Engineer: The target is the IIB component of the cellobiose-specific PTS system from Thomasclavelia ramosa: MDKIQQIIPKYKRKGFSKMKKIVLLWDTEIPSDFFVEKLIEESEKGSVKCEIQAYSIAEALENRIDADVVLLSPLICFEQIKIERLVRCPVDIIGIGAYALFDVKAILLKAFDAMRKKRI

The starting nanobody, numbered sequentially along its chain, is: QVQLQESGGGLVQAGGSLRLSCAASGTTFSRNNFGWYRQAPGKEREFVATILSRGSTFYADSVKGRFTISRDNAKNTVYLQMNSLKPEDTAVYYCAVAVVRGGITSYWGQGTQVTVSS

In silico complex, binder last:
Amino acid sequence: MDKIQQIIPKYKRKGFSKMKKIVLLWDTEIPSDFFVEKLIEESEKGSVKCEIQAYSIAEALENRIDADVVLLSPLICFEQIKIERLVRCPVDIIGIGAYALFDVKAILLKAFDAMRKKRI
Amino acid sequence: QVQLQESGGGLVQAGGSLRLSCAASGTTFSRNNFGWYRQAPGKEREFVATILSRGSTFYADSVKGRFTISRDNAKNTVYLQMNSLKPEDTAVYYCAVAVVRGGITSYWGQGTQVTVSS
Repeated sequence: MDKIQQIIPKYKRKGFSKMKKIVLLWDTEIPSDFFVEKLIEESEKGSVKCEIQAYSIAEALENRIDADVVLLSPLICFEQIKIERLVRCPVDIIGIGAYALFDVKAILLKAFDAMRKKRI
Repeated sequence: QVQLQESGGGLVQAGGSLRLSCAASGTTFSRNNFGWYRQAPGKEREFVATILSRGSTFYADSVKGRFTISRDNAKNTVYLQMNSLKPEDTAVYYCAVAVVRGGITSYWGQGTQVTVSS
């Protein structure tokens, strides 16, 4: 069974459901649109609608980050404290092993685990 | 179809060295990220080292300074040089590759056992 499906609560209802906004932050090299598309496809296997966007760290600093979770590339892990001061959502770091393999399931699991841990 | 074959594992005394090899076929070798991962009995698979398509290398903290990942594009082979081995390095070592061609697919070798005796 897909761990993402086991973690994602059933929020789908008639009418207007809230999307979870996942923001990925990279250094100067933004991931390809293909990688982001694969993350979206994987998220659609669950019942929670997700909006997934990727920005460079420079773009994120020039714009307001509107997210339910921010995941940093491991290549910019030292920026974590800086980003935590700019947002009110959880900030976590993608594991280098998952990053290297473009492991979309592991990355989404990290995102949902981070959102769950910050729930009050 | 991508295939990965690890070799070079074995039994070695603590402080010794081993060199693992991972021969790859069925992909354009130089365009892919490669990694070494390991799984000890009763533990989850963990990251060891990676060499990214652009050449950058990264290591788990537990092996930094002792292990070196490298690649030989002419032989389509990735290496893991393991020096100053410790009993805690005992595990099955796996080579893995991520291929981005109309999708993202990860391929794994069958693994090679490394056993470090005290």

Analyst: Every structure and binding effect here is predicted by computation rather than measured.

Engineer: Round 1 makes G103S and S106G in the binder's CDR3. Gly103 grazes target Phe34, and Ser106 hydrogen-bonds to the backbone of target Leu101. What happens?

Analyst: Predicted affinity decreases, with no reliable pose, so the starting design remains the incumbent. Glycine cannot make a side-chain hydrogen bond, which may matter, but either mutation could be responsible.

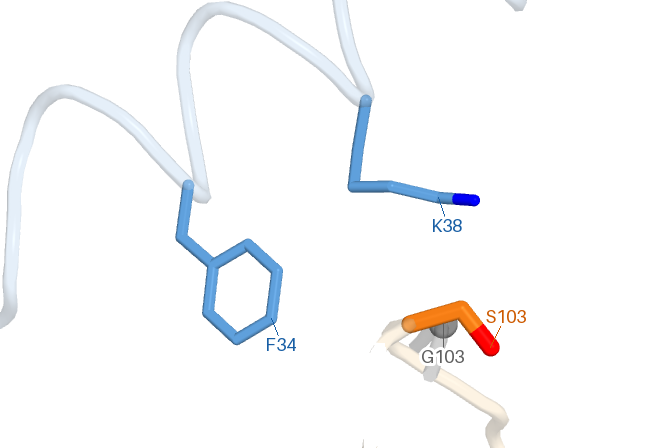
G103S near target Phe34 and Lys38, with the old side chain gray, the new one orange and target residues blue. In every panel, a dashed line is a polar contact in that particular model; the discussion ignores those that don't recur across predictions.

Engineer: Round 2 tries A98G and V99A in CDR3. Ala98 rests on target Leu101 and Phe102, while Val99 has no steady contact.

Analyst: Predicted affinity increases, and both mutations carry forward. Gly98 lightly touches target Ala100, Leu101 and Phe102, Ala99 grazes Phe102, and binder Asn33 gains packing on Ala100. Smaller residues may let the loop settle closer.

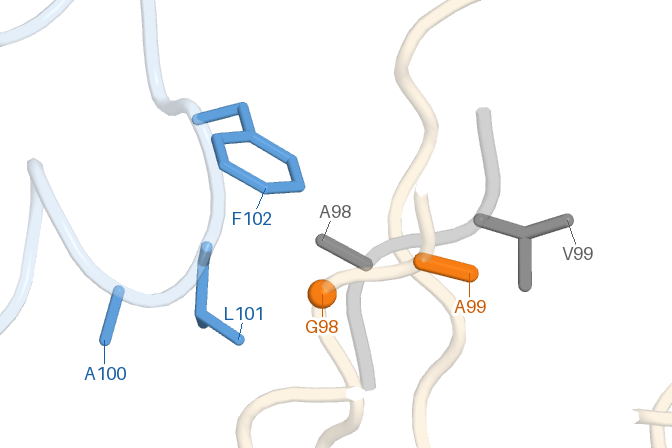
A98G and V99A beside target Ala100, Leu101 and Phe102.

Engineer: What about F58S and A99L in round 3? Phe58, in CDR2, lies against target Leu75 and Ile96, and Ala99 brushes target Phe102.

Analyst: They decrease predicted affinity. Ser58 keeps only Ile96, binder Thr50 loses target Ala100, and Leu99 adds no contact. Serine probably covers this hydrophobic patch poorly.

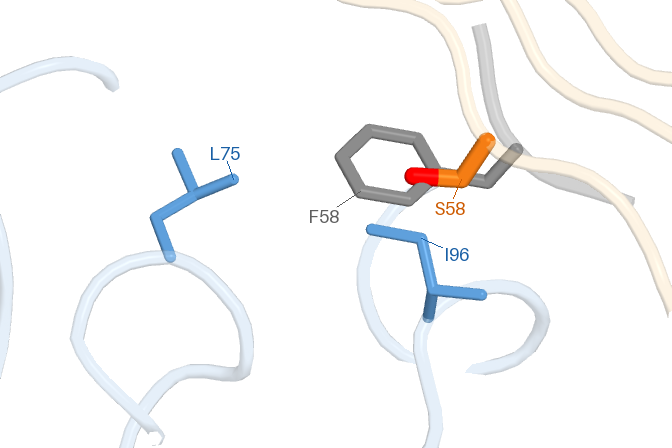
F58S beside target Leu75 and Ile96.

Engineer: Round 4 pairs N33K in CDR1 with I104F in CDR3. Asn33 packs against target Ala100 and hydrogen-bonds to its backbone, while Ile104 contacts target Phe34, Lys38 and Phe102.

Analyst: Predicted affinity decreases sharply, and no dependable pose emerges. Lysine may not reproduce the short amide's bond, or the new ring may crowd its neighbours.

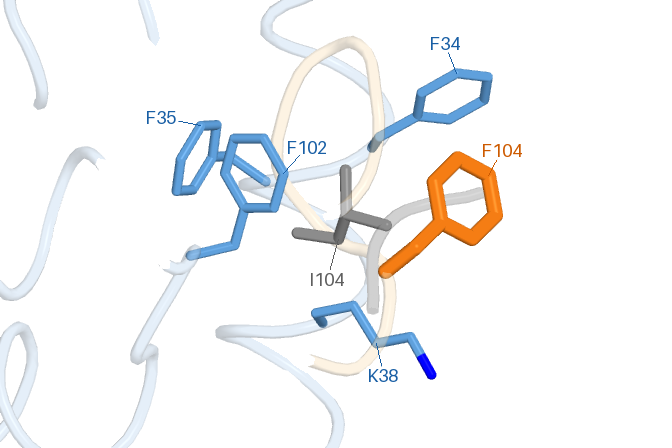
I104F overlaid on the earlier pose, near target Phe34, Phe35, Lys38 and Phe102.

Engineer: Round 5 replaces the same residues, with those same contacts, through N33L and I104M.

Analyst: Again the decrease in predicted affinity is large, with the pose unresolved. Leucine approximates asparagine's size but lacks its hydrogen-bonding groups, a plausible cause, though methionine could contribute.

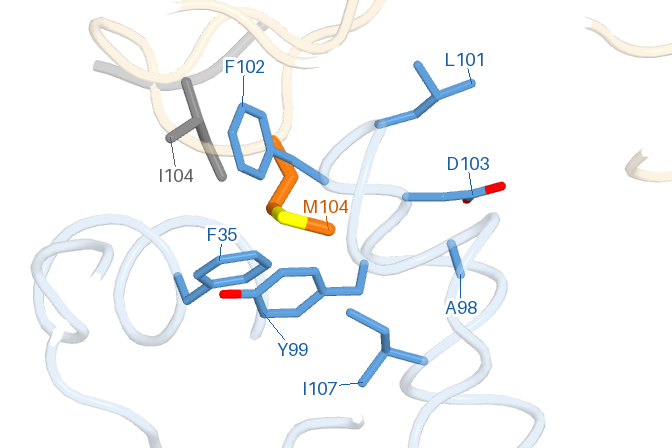
I104M overlaid on the earlier pose, near target Phe35, Leu101 and Phe102.

Engineer: Round 6 brings L52R and F58L to CDR2. Leu52 sits against target Leu75 and Ala100, and Phe58 against Leu75 and Ile96.

Analyst: Predicted affinity decreases steeply, without a trustworthy pose. Placing arginine's charge on a nonpolar surface may be costly, especially while the neighbouring ring is removed.

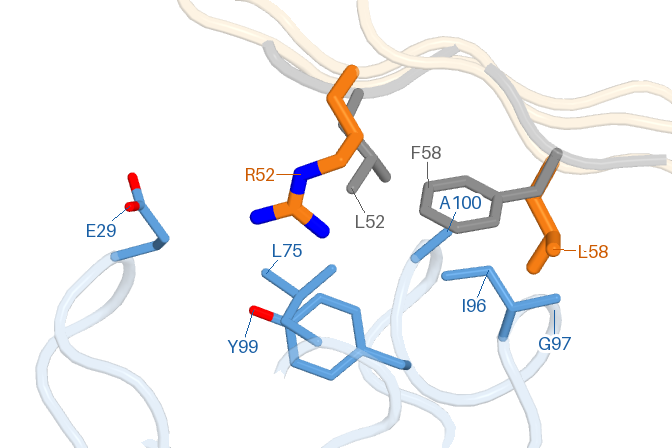
L52R and F58L overlaid on the earlier pose, near target Leu75, Ile96 and Ala100.

Engineer: And G98A with I104L in round 7? Gly98 skims target Ala100, Leu101 and Phe102, and Ile104 meets target Phe34, Lys38 and Phe102.

Analyst: A large decrease in predicted affinity follows, and the binder's placement is uncertain. The starting design accommodates Ala98, so leucine's different branching is a suspect, though it is not isolated.

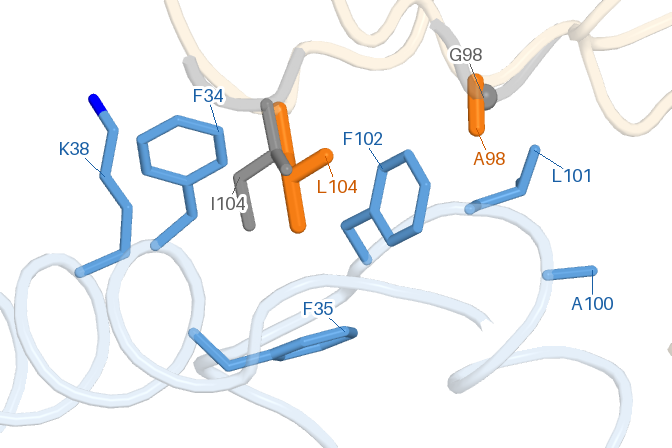
G98A and I104L overlaid on the earlier pose, near target Phe34, Leu101 and Phe102.

Engineer: Round 8 combines N33K with A96I. Asn33 bonds to target Ala100, and Ala96, at the base of CDR3, touches target Leu101.

Analyst: Predicted affinity decreases greatly, with no credible pose. Besides the likely loss of asparagine's bond, isoleucine may be too bulky against Leu101.

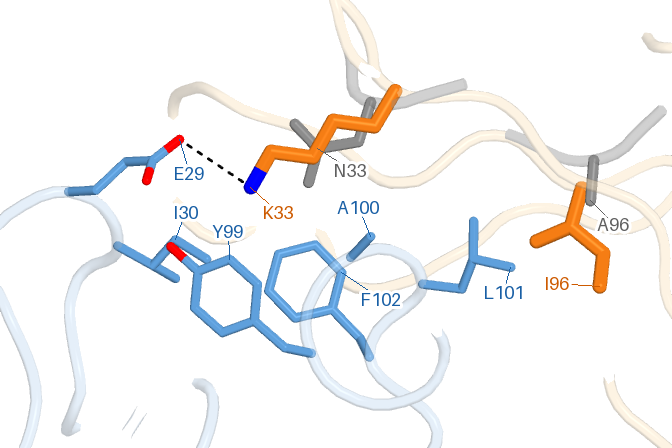
N33K and A96I near target Ala100, Leu101 and Phe102.

Engineer: Round 9 makes S56R in CDR2 and R101E in CDR3. Neither old residue contacts the target steadily.

Analyst: Here predicted affinity increases, giving a new incumbent. Arg56 just reaches target Glu29 and Leu75, while Glu101 has no steady partner. Positive charge near Glu29 could help, but such faint contacts explain little.

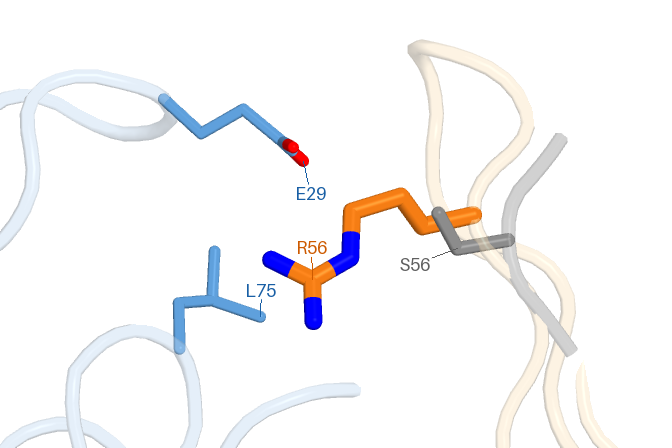
S56R beside target Glu29 and Leu75.

Engineer: Round 10 tries R54K and F58M in CDR2. Arg54 leans on target Glu29, and Phe58 covers target Leu75 and Ile96.

Analyst: The pair decreases predicted affinity. Lys54 keeps Glu29, and Met58 keeps both partners and adds target Tyr99. Binder Leu52 gains Tyr99 and Arg56 packs against Leu75, but Thr50 loses Ile96. More contacts need not mean a better fit.

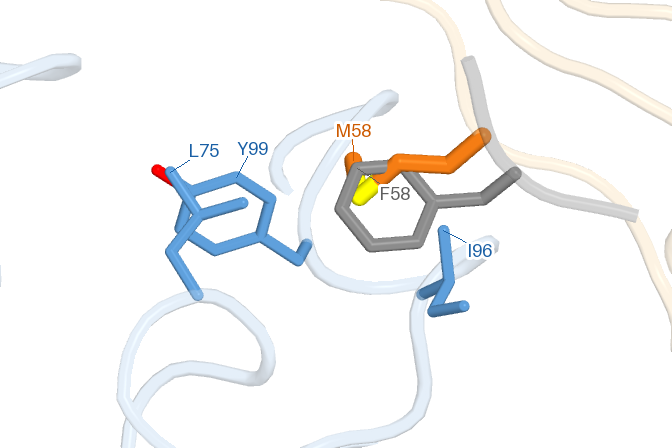
F58M among target Leu75, Ile96 and Tyr99.

Engineer: In round 11, N33V and F58W replace the residues holding target Ala100 and the target's Leu75–Ile96 patch.

Analyst: Predicted affinity decreases heavily, and no pose is convincing. Valine's side chain cannot hydrogen-bond, and tryptophan may be oversized for the patch.

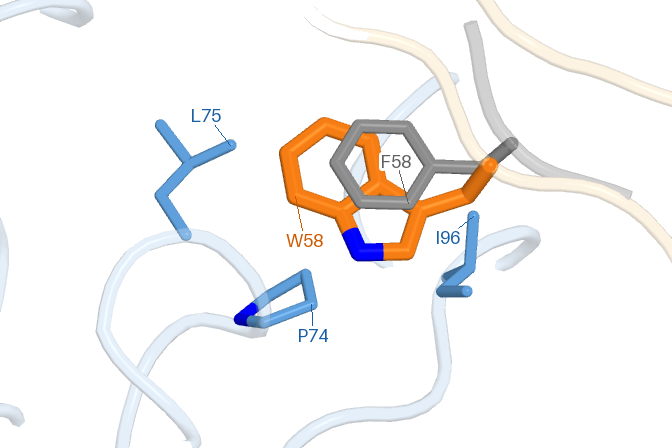
F58W near target Pro74, Leu75 and Ile96.

Engineer: Round 12 makes R31K and F58E. Arg31, in CDR1, brushes target Glu29 and Pro31, and Phe58 still rests on target Leu75 and Ile96.

Analyst: There is a large decrease in predicted affinity. Lys31 has no steady contact, and Glu58 retains only Ile96. A carboxylate probably suits that greasy surface badly.

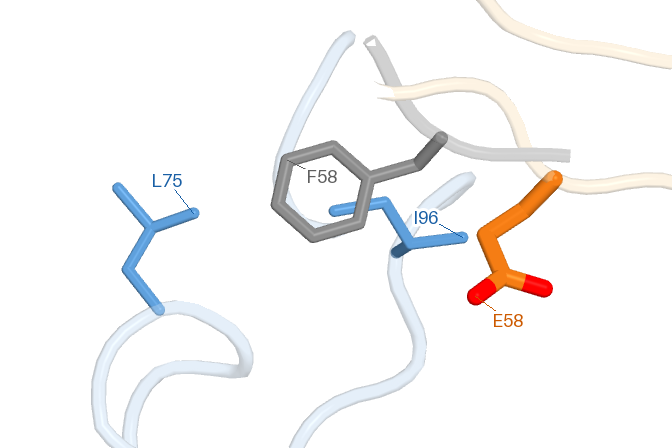
F58E beside target Leu75 and Ile96.

Engineer: What do I104P and S106N do in round 13? Ile104 contacts target Phe34, Phe35, Lys38 and Phe102, while Ser106 lies against target Leu101.

Analyst: Predicted affinity increases, and this becomes the incumbent. Pro104 only grazes Phe34, but binder Thr105 now packs against Phe34 and Lys38, and Gly103's backbone hydrogen-bonds to Lys38. Asn106 packs against Leu101 and bonds to its backbone. Binder Arg54 and Val100 lose packing on target Glu29 and Phe102, respectively. Proline may reshape the loop so that neighbours take over, though asparagine could equally drive the gain.

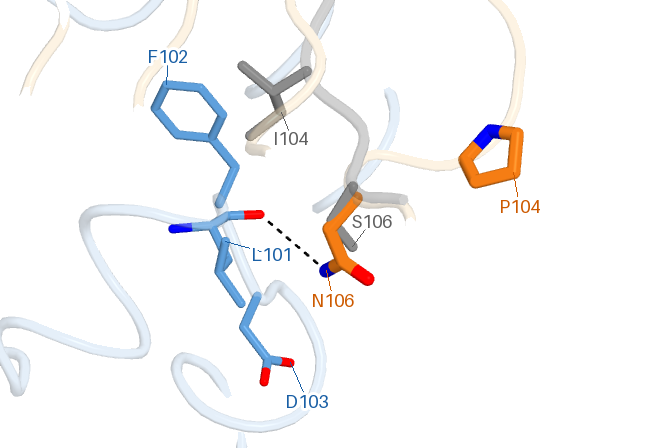
I104P and S106N near target Leu101, Phe102 and Asp103, with the old binder overlaid on the new pose.

Engineer: Round 14 tries A99V and E101S. Ala99 lightly touches target Phe34 and Phe102, and Glu101 grazes Phe34.

Analyst: Predicted affinity is essentially unchanged, so the incumbent stays. Val99 keeps the light contacts, the backbones of binder Ser101 and Gly102 bond to target Lys38, and binder Val100 packs against both rings. Losing the salt bridge from binder Arg54 to target Glu29 may offset those gains.

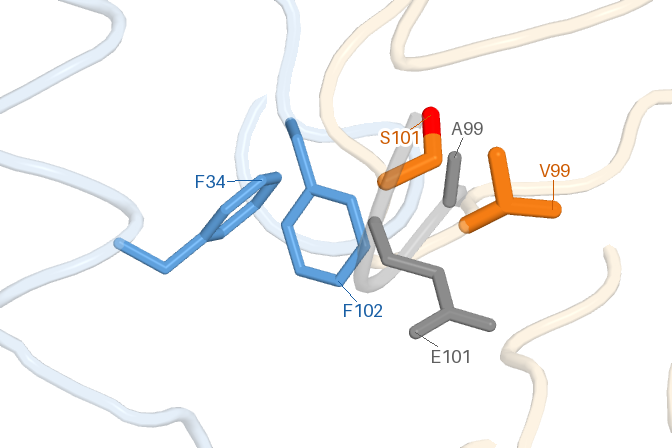
A99V and E101S near target Phe34 and Phe102.

Engineer: Round 15 makes V100I and G102Y in CDR3. Both old residues skim target Phe34, and Gly102 also brushes target Lys38.

Analyst: Predicted affinity decreases markedly. Ile100 merely grazes target Phe102, Tyr102 finds no steady partner, Gly103 loses its bond to Lys38, and Thr105 leaves Phe34 and Lys38. The turn may need glycine's flexibility.

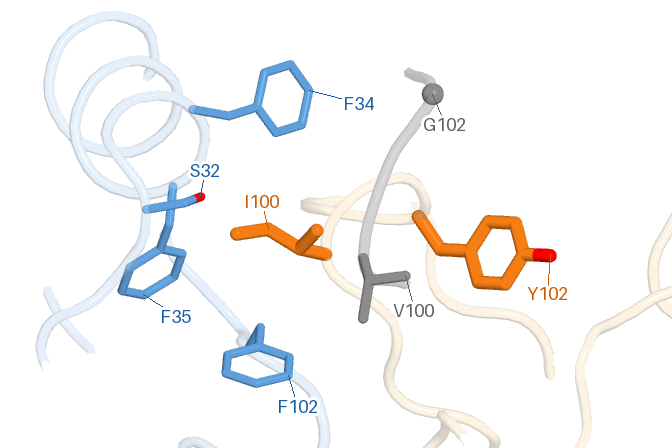
V100I and G102Y near target Phe34, Phe35 and Phe102.

Engineer: Round 16 pairs F58L with E101T. Phe58 covers target Leu75 and Ile96, and Glu101 brushes target Phe34.

Analyst: This decreases predicted affinity. Leu58 keeps both partners, Thr101 grazes target Phe34 and Lys38, and binder Val100 gains packing on target Phe34 and Phe102, but Arg54's salt bridge disappears. Round 14 loses that bridge without a net cost, so leucine may fill the patch less well than a ring.

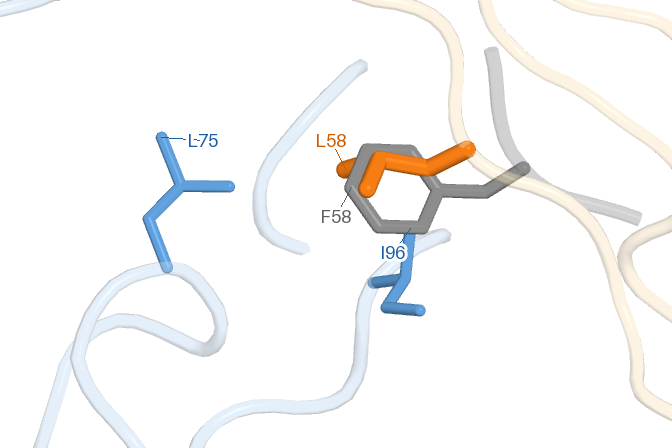
F58L beside target Leu75 and Ile96.

Engineer: Round 17 introduces E101D and G103D. Glu101 grazes target Phe34, and Gly103's backbone bonds to target Lys38.

Analyst: Predicted affinity decreases by a wide margin. Asp101 has no steady contact, and Asp103 only brushes Lys38 despite their opposite charges. Thr105 loses Phe34, Lys38 and its hydrogen bond to target Phe102's backbone. Loop shape seems to outweigh charge pairing.

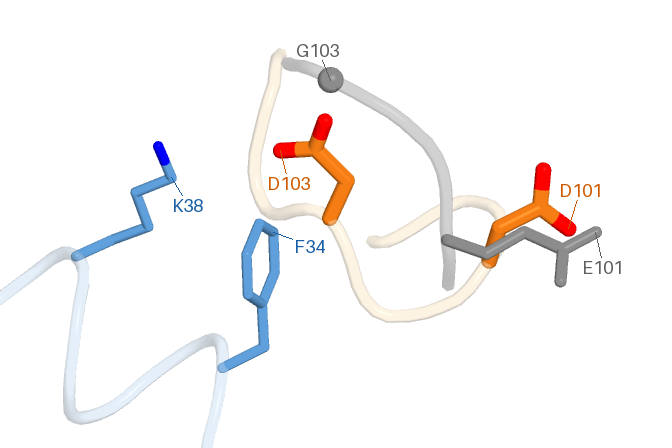
E101D and G103D near target Phe34 and Lys38, with the old binder overlaid on the new pose.

Engineer: Round 18 tries V97I and G98S in CDR3. Both old residues lightly touch target Leu101, and Gly98 also skims target Ala100 and Phe102.

Analyst: The result is a steep decrease in predicted affinity. Ile97 still grazes Leu101, while Ser98 presses against Leu101 and Phe102. Crowding or a buried hydroxyl could be the cost, but the contacts do not settle it.

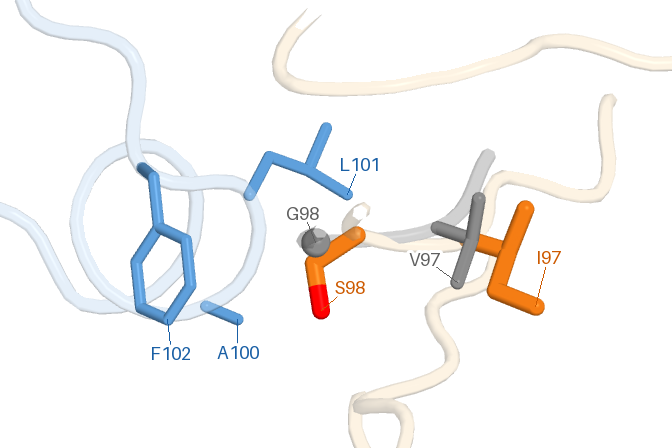
V97I and G98S beside target Ala100, Leu101 and Phe102.

Engineer: Which design is best overall?

Analyst: The round 13 design, carrying S56R, A98G, V99A, R101E, I104P and S106N. Its predicted affinity is far above the start's, and its modelled interface is moderately confident. Its sequence is: QVQLQESGGGLVQAGGSLRLSCAASGTTFSRNNFGWYRQAPGKEREFVATILSRGRTFYADSVKGRFTISRDNAKNTVYLQMNSLKPEDTAVYYCAVGAVEGGPTNYWGQGTQVTVSS

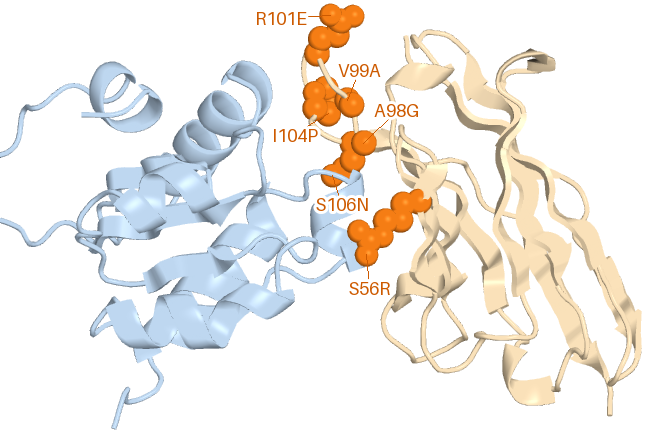
The final complex, with the target pale blue, the binder pale orange and side chains that differ from the start as orange spheres.

Engineer: What does this target want from a binder?

Analyst: The predictions favor hydrophobic cover for target Leu75, Ile96, Gly97, Ala100 and Leu101. Binder Thr50, Leu52, Phe58 and Ala96 supply it, together with framework Tyr37, Phe47 and Trp108. Short polar side chains at Asn33, Thr105 and Asn106 bond to the backbones of target Ala100, Phe102 and Leu101, respectively, and Tyr37 to that of Gly97. At the edges, binder Arg54 pairs with target Glu29, while Pro104 may position Gly103 and Thr105 against target Lys38 and Phe34.

They favor keeping glycine at binder positions 98, 102 and 103, and avoiding charge at 52 or 58, bulk at 96, and replacement of Asn33 or Phe58. Because every round changes two residues, these preferences remain inferences.